Target, L-2-amino-thiazoline-4-carboxylic acid hydrolase from Pseudomonadota (possibly one domain of it): MSTNDLEKQLARKERDWQSMIRITHDFFHAWRKSVKDKHGEAAAKEMELAFWENVGVGTGEMYLKRGGKPEDLEQIAFTMQRASDVMGETAHMNKDGKDVLVVHTACPWMDSFRAAGLPNQCGEGCDRWFQVAAQTISPKVRVVTESQLPRGGDTCTRRFTLIG

Starting binder, a 120-residue nanobody: QVQLQESGGGLVQAGGSLRLSCAASGSIYSIYFYGWYRQAPGKQRELVAAIIIYIEPDYANSVKGRFTISRDNAANTVYLQMNSLKPEDTAVYYCNVRVRDPGGSVHDYWGQGTQVTVSS

This is the structural model for those sequences.
């Protein structure tokens, strides 16, 4: 007789997951605002990009630490798509010949950047995260952004290519 | 548009084991919840085991320690290992998933069910 208890527990876990996503966005925007208030918008933008570079390095290093193969584009893109799922972003993968696409069709970063007074400004940091994570995994992996939601596209689309 | 196919049901004596599988196909890239439900004749459908994506599995008290839910991420398949089966586990077992579609809306999908019968 604990099916109702299980369903209540799962609902609580889902609410906590959504709260953690919101809190993560709040932490980033609060930090960015502190840099802007003290040092101006140019510094805030520079530090925002540095922030996402550091996150990208961490993502790439963790992939390798867990035994990820440095030239397996599908595994690399899947890892990054999975990170998006954890953050409540709506994403999927497509294969295109040897290339792999990671496609976002909806993303809460657009909403949180708009709420922070920075509409349509989430894309550059996101691109940097993808680029640096891939570069950390292998110098032979390139990521190119083909479209972005904040730039009027229907998706945020990133193409993973193996150079070489 | 996700299709689910359960398999692995059957007749087993009390104390025996079965392993259920649920293979997902179609537009599966945004599944964030996997659940196993069961429905005995004349009873309401009940959740027995579940995974919210990347979180530890949860179980109904009636099956804890006997049932194990697991996933194969590469195969888009969820499993239910059922050990120490009892006659009261007799039911049709259903796979359920929750999917976020490309527009961000959430949808439930259900399998057709697989019969598990546990004889005394």
């Amino acid at each position: 007789m604990s099916t109702n208890d299980l369903e209540k527990q799962l609902a609580r876990k889902e609410r906590d997951w959504q709260s953690m996503i919101r809190i993560t966005h709040d932490f980033f925007h609060a930090w960015r605002k502190s840099v802007k208030d003290k040092h101006g918008e140019a510094a805030a933008k520079e530090m925002e990009l540095a922030f996402w570079e550091n996150v990208g390095v961490g993502t790439g290093e963790m992939y390798l630490k867990r035994g990820g193969k440095p030239e397996d584009l599908e595994q690399i893109a899947f890892t990054m798509q999975r990170a998006s799922d954890v953050m409540g972003e709506t994403a999927h993968m497509n294969k295109d010949g040897k290339d792999v696409l990671v496609v976002h069709t909806a993303c809460p970063w657009m909403d949180s950047f708009r709420a922070a007074g920075l509409p349509n400004q989430c894309g550059e940091g996101c691109d940097r995260w993808f680029q640096v994570a891939a570069q950390t995994i292998s110098p032979k992996v390139r990521v190119v952004t083909e479209s972005q939601l904040p730039r009027g596209g229907d998706t945020c689309t990133r193409r993973f290519t193996l150079i070489g | 548009q996700v299709q689910l196919q359960e398999s692995g049901g059957g007749l087993v004596q009390a104390g025996g084991s079965l392993r259920l599988s649920c293979a997902a196909s179609g537009s599966i890239y945004s599944i964030y919840f996997y659940g196993w439900y069961r429905q005995a004749p004349g009873k309401q459908r009940e959740l027995v085991a579940a995974i919210i994506i990347y979180i530890e599995p949860d179980y109904a008290n009636s099956v804890k320690g006997r049932f194990t839910i697991s996933r194969d991420n590469a195969a888009n398949t969820v499993y239910l290992q059922m050990n120490s089966l009892k006659p009261e586990d007799t039911a049709v077992y259903y796979c359920n998933v929750r999917v976020r579609d490309p527009g961000g809306s959430v949808h439930d999908y259900w399998g057709q069910g697989t019969q598990v019968t546990v004889s005394s």

The site comprised the target's N-terminal helix through Q18, a helical stretch from F78 to V86, and nearby loops and strands, including G88 to H92, T105 and A106. Residues are numbered sequentially along each chain, not by an antibody scheme. None of these binders was made or tested; every structure and binding effect was computed. The starting nanobody, which had no reliable pose on the target, was the first working design.

## Candidate 1: D58G

The first edit removed the acidic side chain of binder D58 in CDR2, which had no assignable contacts. The predicted verdict was an equivalent binder. The pose remained unresolved, so removing this charge was apparently not enough, and the working design kept D58.

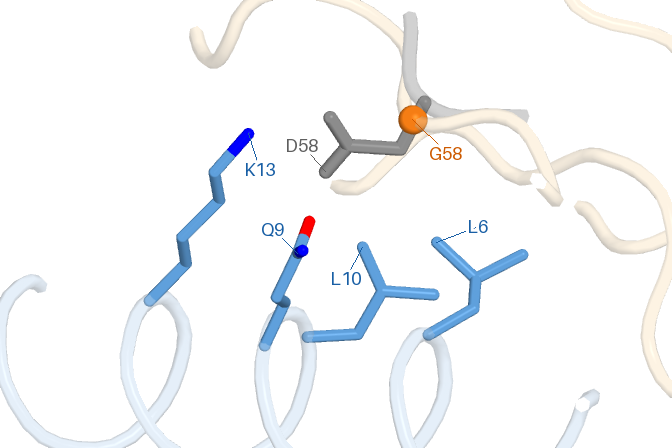
D58G near target L6, Q9, L10 and K13, with the old side chain gray, the new one orange and target residues blue. Here and below, any dashes link polar atoms that lie close in one sampled model; some don't hold up in repeat predictions, and the text doesn't count them.

## Candidate 2: I52F

Binder I52, also in CDR2 and without defined contacts, became phenylalanine. The computed result was a probable gain in affinity. A pose emerged in which F52 lay against target E14 and W17, suggesting that the ring had found a useful surface on the N-terminal helix. I52F was carried forward.

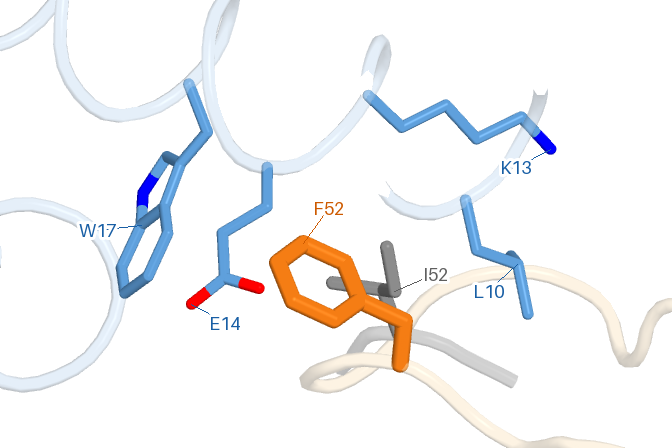
I52F with target L10, K13, E14 and W17.

## Candidate 3: S30D and P102G

In CDR1, binder S30 hydrogen-bonded to target D85 and the backbone of A91. In CDR3, P102 grazed target T90, T105 and A106. Per the model, replacing them with aspartate and glycine lowered affinity. The pose was no longer reliable. Aspartate may have repelled D85, and glycine may have loosened the loop, but the effects could not be separated. Neither edit was kept.

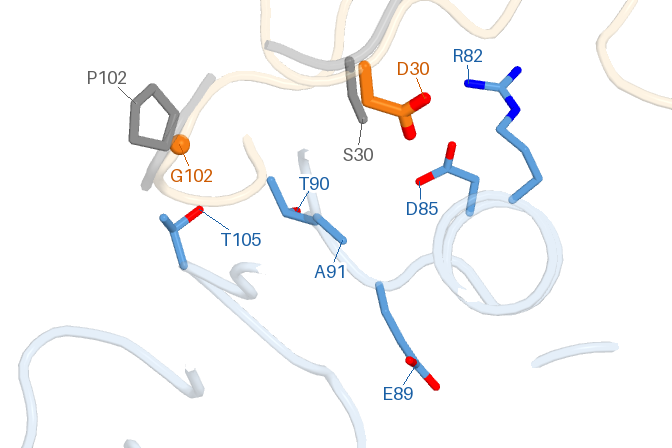
S30D and P102G with target R82, D85, E89, T90, A91 and T105.

## Candidate 4: F52Y and G103R

F52Y added a hydroxyl to the binder ring resting on target E14 and W17, while G103R put a long, charged side chain where CDR3 brushed target A106. When both went in, predicted affinity fell sharply. No dependable pose remained to show whether the hydroxyl, the arginine or both were at fault. The working design was unchanged.

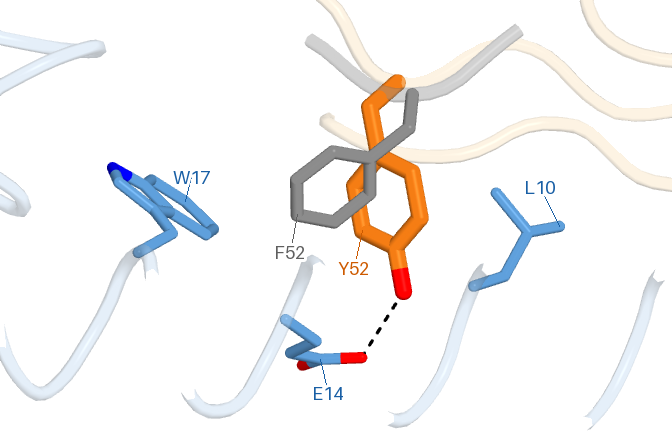
F52Y with target L10, E14 and W17.

## Candidate 5: F52S and D58L

Serine replaced binder F52, still against target E14 and W17, and leucine replaced D58, which now formed a salt bridge with target K13. The pair gave a better predicted binder.

S52 made no lasting contact, but L58 nestled against target L6, Q9, L10 and K13. Binder Y54 also gained packing on K13 and E14, and I55 on K13. Nonpolar contact along the helix plausibly outweighed the lost ring and salt bridge, although neither edit could be credited alone. Both entered the working design.

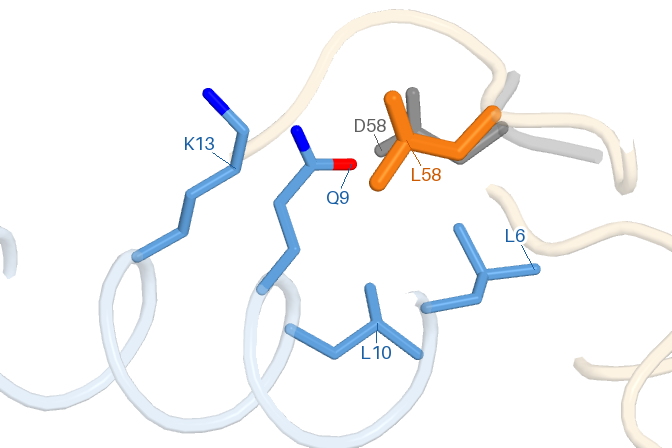
D58L with target L6, Q9, L10 and K13.

## Candidate 6: R100M

Binder R100 in CDR3 rested against target T90, and methionine offered a long side chain without the charge. The predicted verdict was a severely impaired binder. M100 only skimmed target W17, G88 and T90. Binder Y32 gained a hydrogen bond to target E14, but the backbone of P102 lost its bond to target T105. Arginine had probably helped seat CDR3, and it was retained.

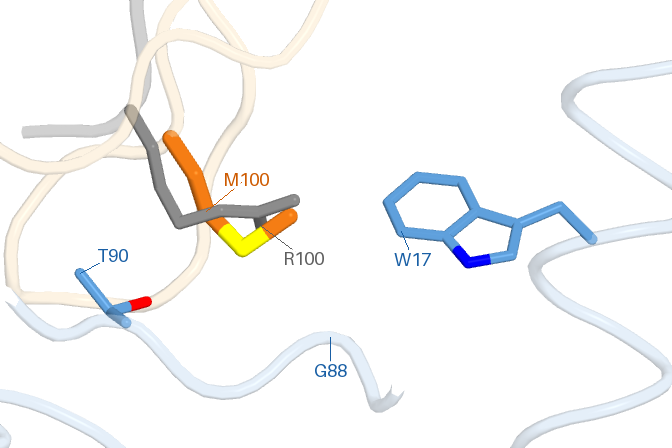
R100M with target W17, G88 and T90.

## Candidate 7: Y29H

Binder Y29 in CDR1, which leaned on target H92, became histidine. The calculation indicated no real difference in affinity. H29 hydrogen-bonded to H92, while binder R100 lost its packing on target T90. The gains and losses may have cancelled, and Y29 stayed.

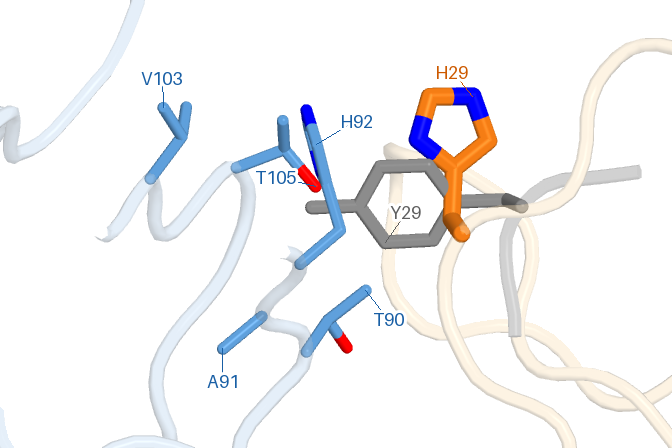
Y29H with target T90, A91, H92, V103 and T105.

## Candidate 8: P102L

Binder P102 sat against target T105 and hydrogen-bonded to it through the backbone. According to the model, leucine here left affinity about the same. L102 preserved both interactions, suggesting that neither required the proline ring. The edit was not adopted.

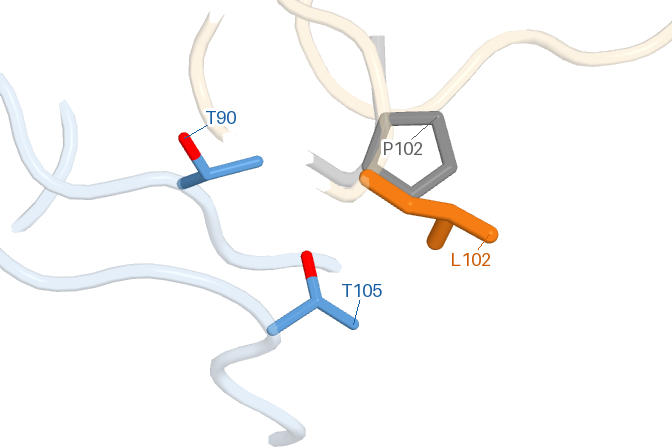
P102L with target T90 and T105.

## Candidate 9: Y54R, I55V and G103D

In CDR2, binder Y54 covered target K13, E14 and W17, and I55 touched K13; in CDR3, G103 lay lightly against target A106. With arginine, valine and aspartate in their respective places, predicted affinity dropped steeply.

The pose became uncertain. Trading an aromatic ring for a positive charge beside K13 was one possible cause. However, both candidates that put a charge at position 103 had lost their pose, so that edit was also suspect. All three were discarded.

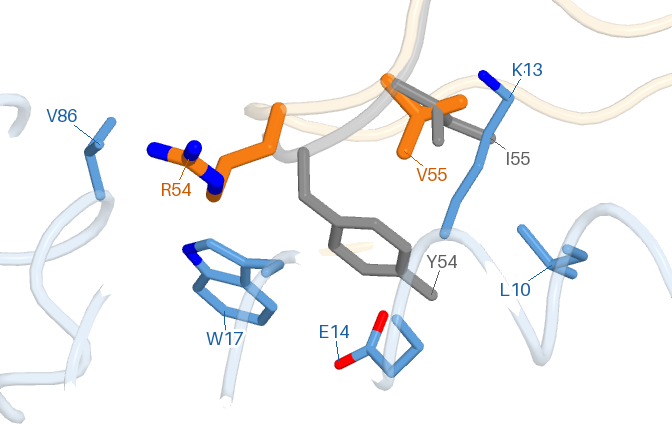
Y54R and I55V with target L10, K13, E14, W17 and V86.

## Candidate 10: F33W

Binder F33 in CDR1 packed against target L10, and tryptophan enlarged its ring system. The result was a worse predicted binder. Despite its size, W33 made only glancing contact with L10, perhaps because the indole could not settle into the available space. F33 remained in the working design.

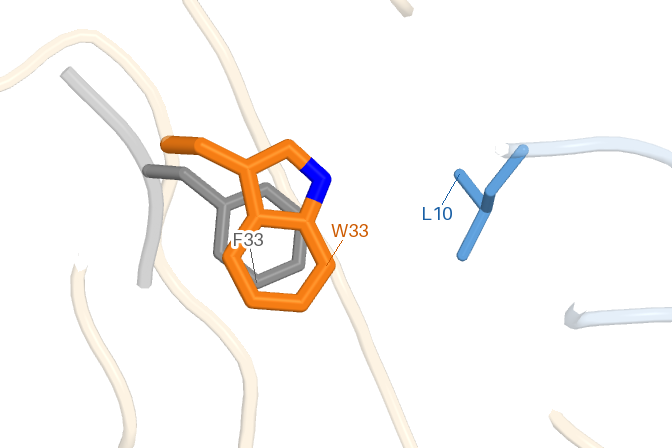
F33W with target L10.

## Candidate 11: Y29I, L58F and D101R

These edits replaced binder Y29, against target H92; L58, against target L6, Q9, L10 and K13; and D101 in CDR3, at the edge of target T90. The predicted verdict was a much weaker binder.

I29 merely brushed T90, A91 and H92, and R101 stayed marginal at T90. F58 retained Q9 and K13 but no longer packed on either target leucine. Lost nonpolar contact was a reasonable explanation, though no single edit could be blamed. None was kept.

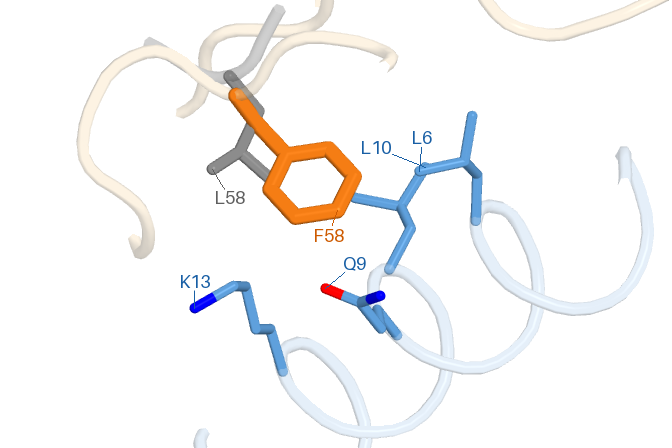
L58F with target L6, Q9, L10 and K13.

## Candidate 12: F33L

Binder F33, resting on target L10, was changed this time to leucine. The computation pointed to a gain in affinity. L33 kept the L10 contact, and the neighboring Y32 gained a hydrogen bond to target E14. Since leucine outperformed phenylalanine, which outperformed tryptophan, a compact hydrophobic side chain probably let CDR1 fit the helix better. F33L was carried forward.

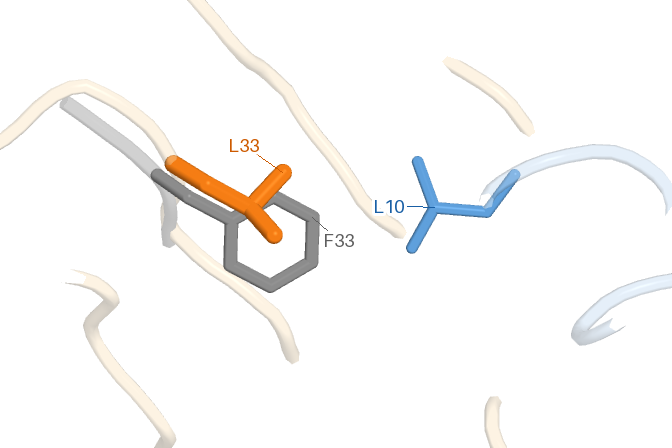
F33L with target L10.

## Candidate 13: V99Q, P102R and V106K

All three edits fell in CDR3. Binder V99 and V106 had no persistent target contacts, while P102 had its packing and backbone hydrogen bond with target T105. Per the model, the combination probably raised affinity.

K106 formed a salt bridge with target E14, R102 preserved both T105 interactions, and Q99 still had no steady partner. Binder R100 gained hydrogen bonds to target Q18 and the G88 backbone, and S30 gained packing on target T90. Charge pairing and a better seated loop may both have contributed, but no edit was isolated. All three joined the working design.

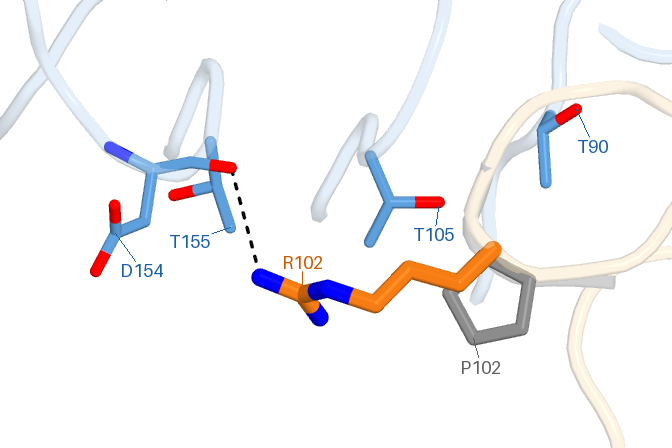
P102R with target T90, T105, D154 and T155.

## Candidate 14: S52F and I55T

Phenylalanine returned in place of binder S52, which had no steady contact, and threonine replaced I55, which lay on target K13. With both in place, predicted affinity roughly held.

F52 covered target L10, K13, E14 and W17, while T55 disengaged. Binder Y54 left K13 and E14, packing instead on target F78 and R82 and hydrogen-bonding to D85, and I53 lost its D85 contact. CDR2 seemed to have exchanged one arrangement for a comparable one, and the working design stood.

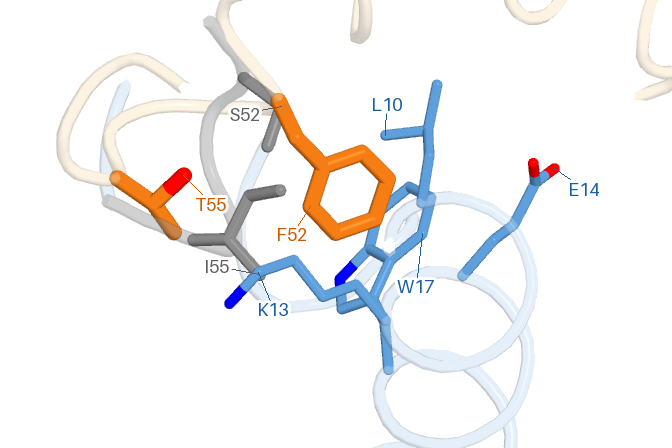
S52F and I55T with target L10, K13, E14 and W17.

## Candidate 15: S30G, R100Y and G104D

Binder S30 hydrogen-bonded to target D85 and touched T90. R100 hydrogen-bonded to target Q18 and the backbone of G88, against which it also packed, and G104 grazed target T90 and A106. Replacing all three gave a far worse predicted binder.

G30 scarcely reached T90, Y100 lay on W17 and G88 without the hydrogen bonds, and D104 had no stable contact. Binder Y29 and R102 both lost hold of target T105. New packing by binder Y29 on H92 and Y32 on E14 apparently could not replace the polar anchors, and the edits were dropped.

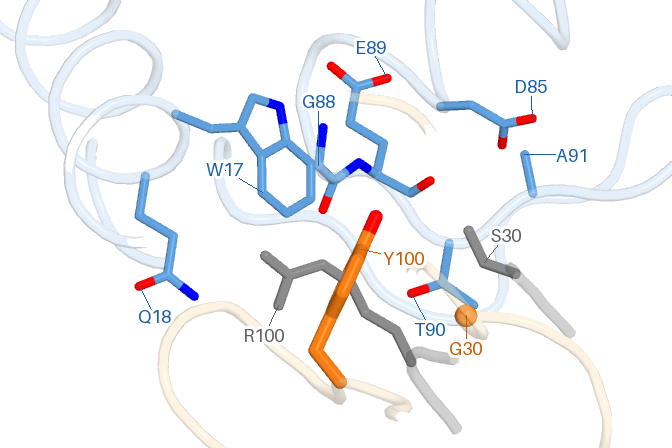
R100Y and S30G with target W17, Q18, D85, G88, E89, T90 and A91.

## Candidate 16: S52F, Y54G and R100K

This candidate changed binder S52, which had no regular partner; Y54, on target K13, E14 and W17; and R100, bonded to target Q18 and G88. The predicted verdict was an impaired binder.

F52 again covered L10, K13, E14 and W17, but G54 only approached target R82. K100 kept the G88 backbone bond and lost Q18. Binder L58 slipped off target L6, while Y29 gained contact with H92 and I53 with V86. Losing the tyrosine ring or arginine's branched hydrogen-bonding group could each have mattered. The working design was retained.

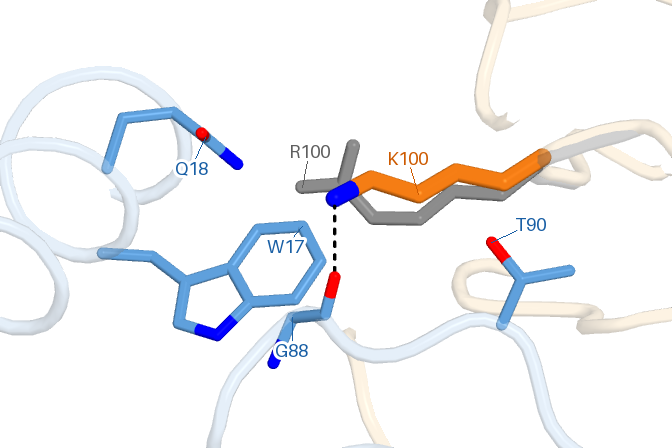
R100K with target W17, Q18, G88 and T90.

## Candidate 17: Y29F, Y32K and I55W

Binder Y29 rested on target T90 and T105, Y32 hydrogen-bonded to E14 and lay against W17, and I55 touched K13. With all three replaced, the computed outcome was a large loss in affinity.

K32 formed a salt bridge and a backbone hydrogen bond with target D85, and W55 spread over L10, K13 and E14, but F29 only skimmed T90, A91 and H92. Binder Y54 gained V86 and lost K13, while S30 lost T90 and I53 lost W17. The new contacts seem to have come at the expense of both loops' existing fit, and none of the edits was kept.

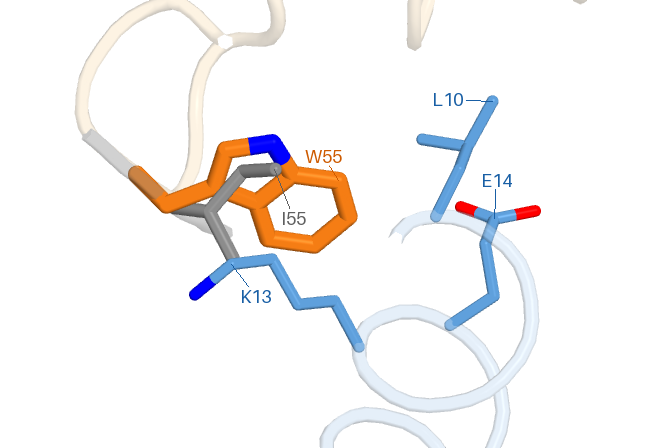
I55W with target L10, K13 and E14.

## What the predictions favored

Candidate 13 was the best design overall, with a confidently modelled interface and far better predicted binding than the start. It carried F33L, I52S, D58L, V99Q, P102R and V106K.

Final sequence: QVQLQESGGGLVQAGGSLRLSCAASGSIYSIYLYGWYRQAPGKQRELVAAISIYIEPLYANSVKGRFTISRDNAANTVYLQMNSLKPEDTAVYYCNVRQRDRGGSKHDYWGQGTQVTVSS

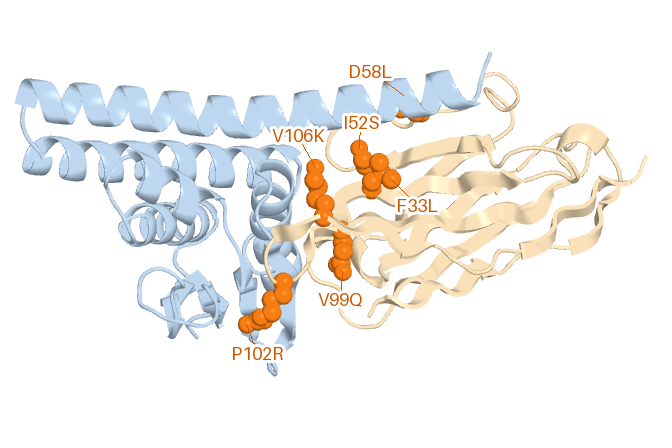
The final complex, with the target pale blue, the binder pale orange and side chains differing from the start as orange spheres.

Along the target's N-terminal helix, the predictions favored leucine at binder positions 33 and 58, around target L6 and L10. Binder Y32, I53 and Y54 covered W17, with Y54 and I55 against K13, while framework Y37, E46 and L47 met the helix's beginning. Target E14 was matched by positive charges at binder R98 and K106 and a hydrogen bond from Y32.

Elsewhere, the favored anchors were a small hydroxyl side chain at binder position 30 for target D85, and arginine at 100 for Q18 and the G88 backbone. Position 102 held T105 through a backbone hydrogen bond with proline, leucine or arginine. Position 29 accepted tyrosine or histidine, and 52 could be small or aromatic depending on its neighbors.

The clearest things to avoid, by these predictions, were tryptophan at 33 and methionine at 100. Other replacements of R100, loss of S30, Y32 or Y54, phenylalanine at 58 and charges at 103 also accompanied weaker predicted binding, but only in combined edits, so those warnings were less certain.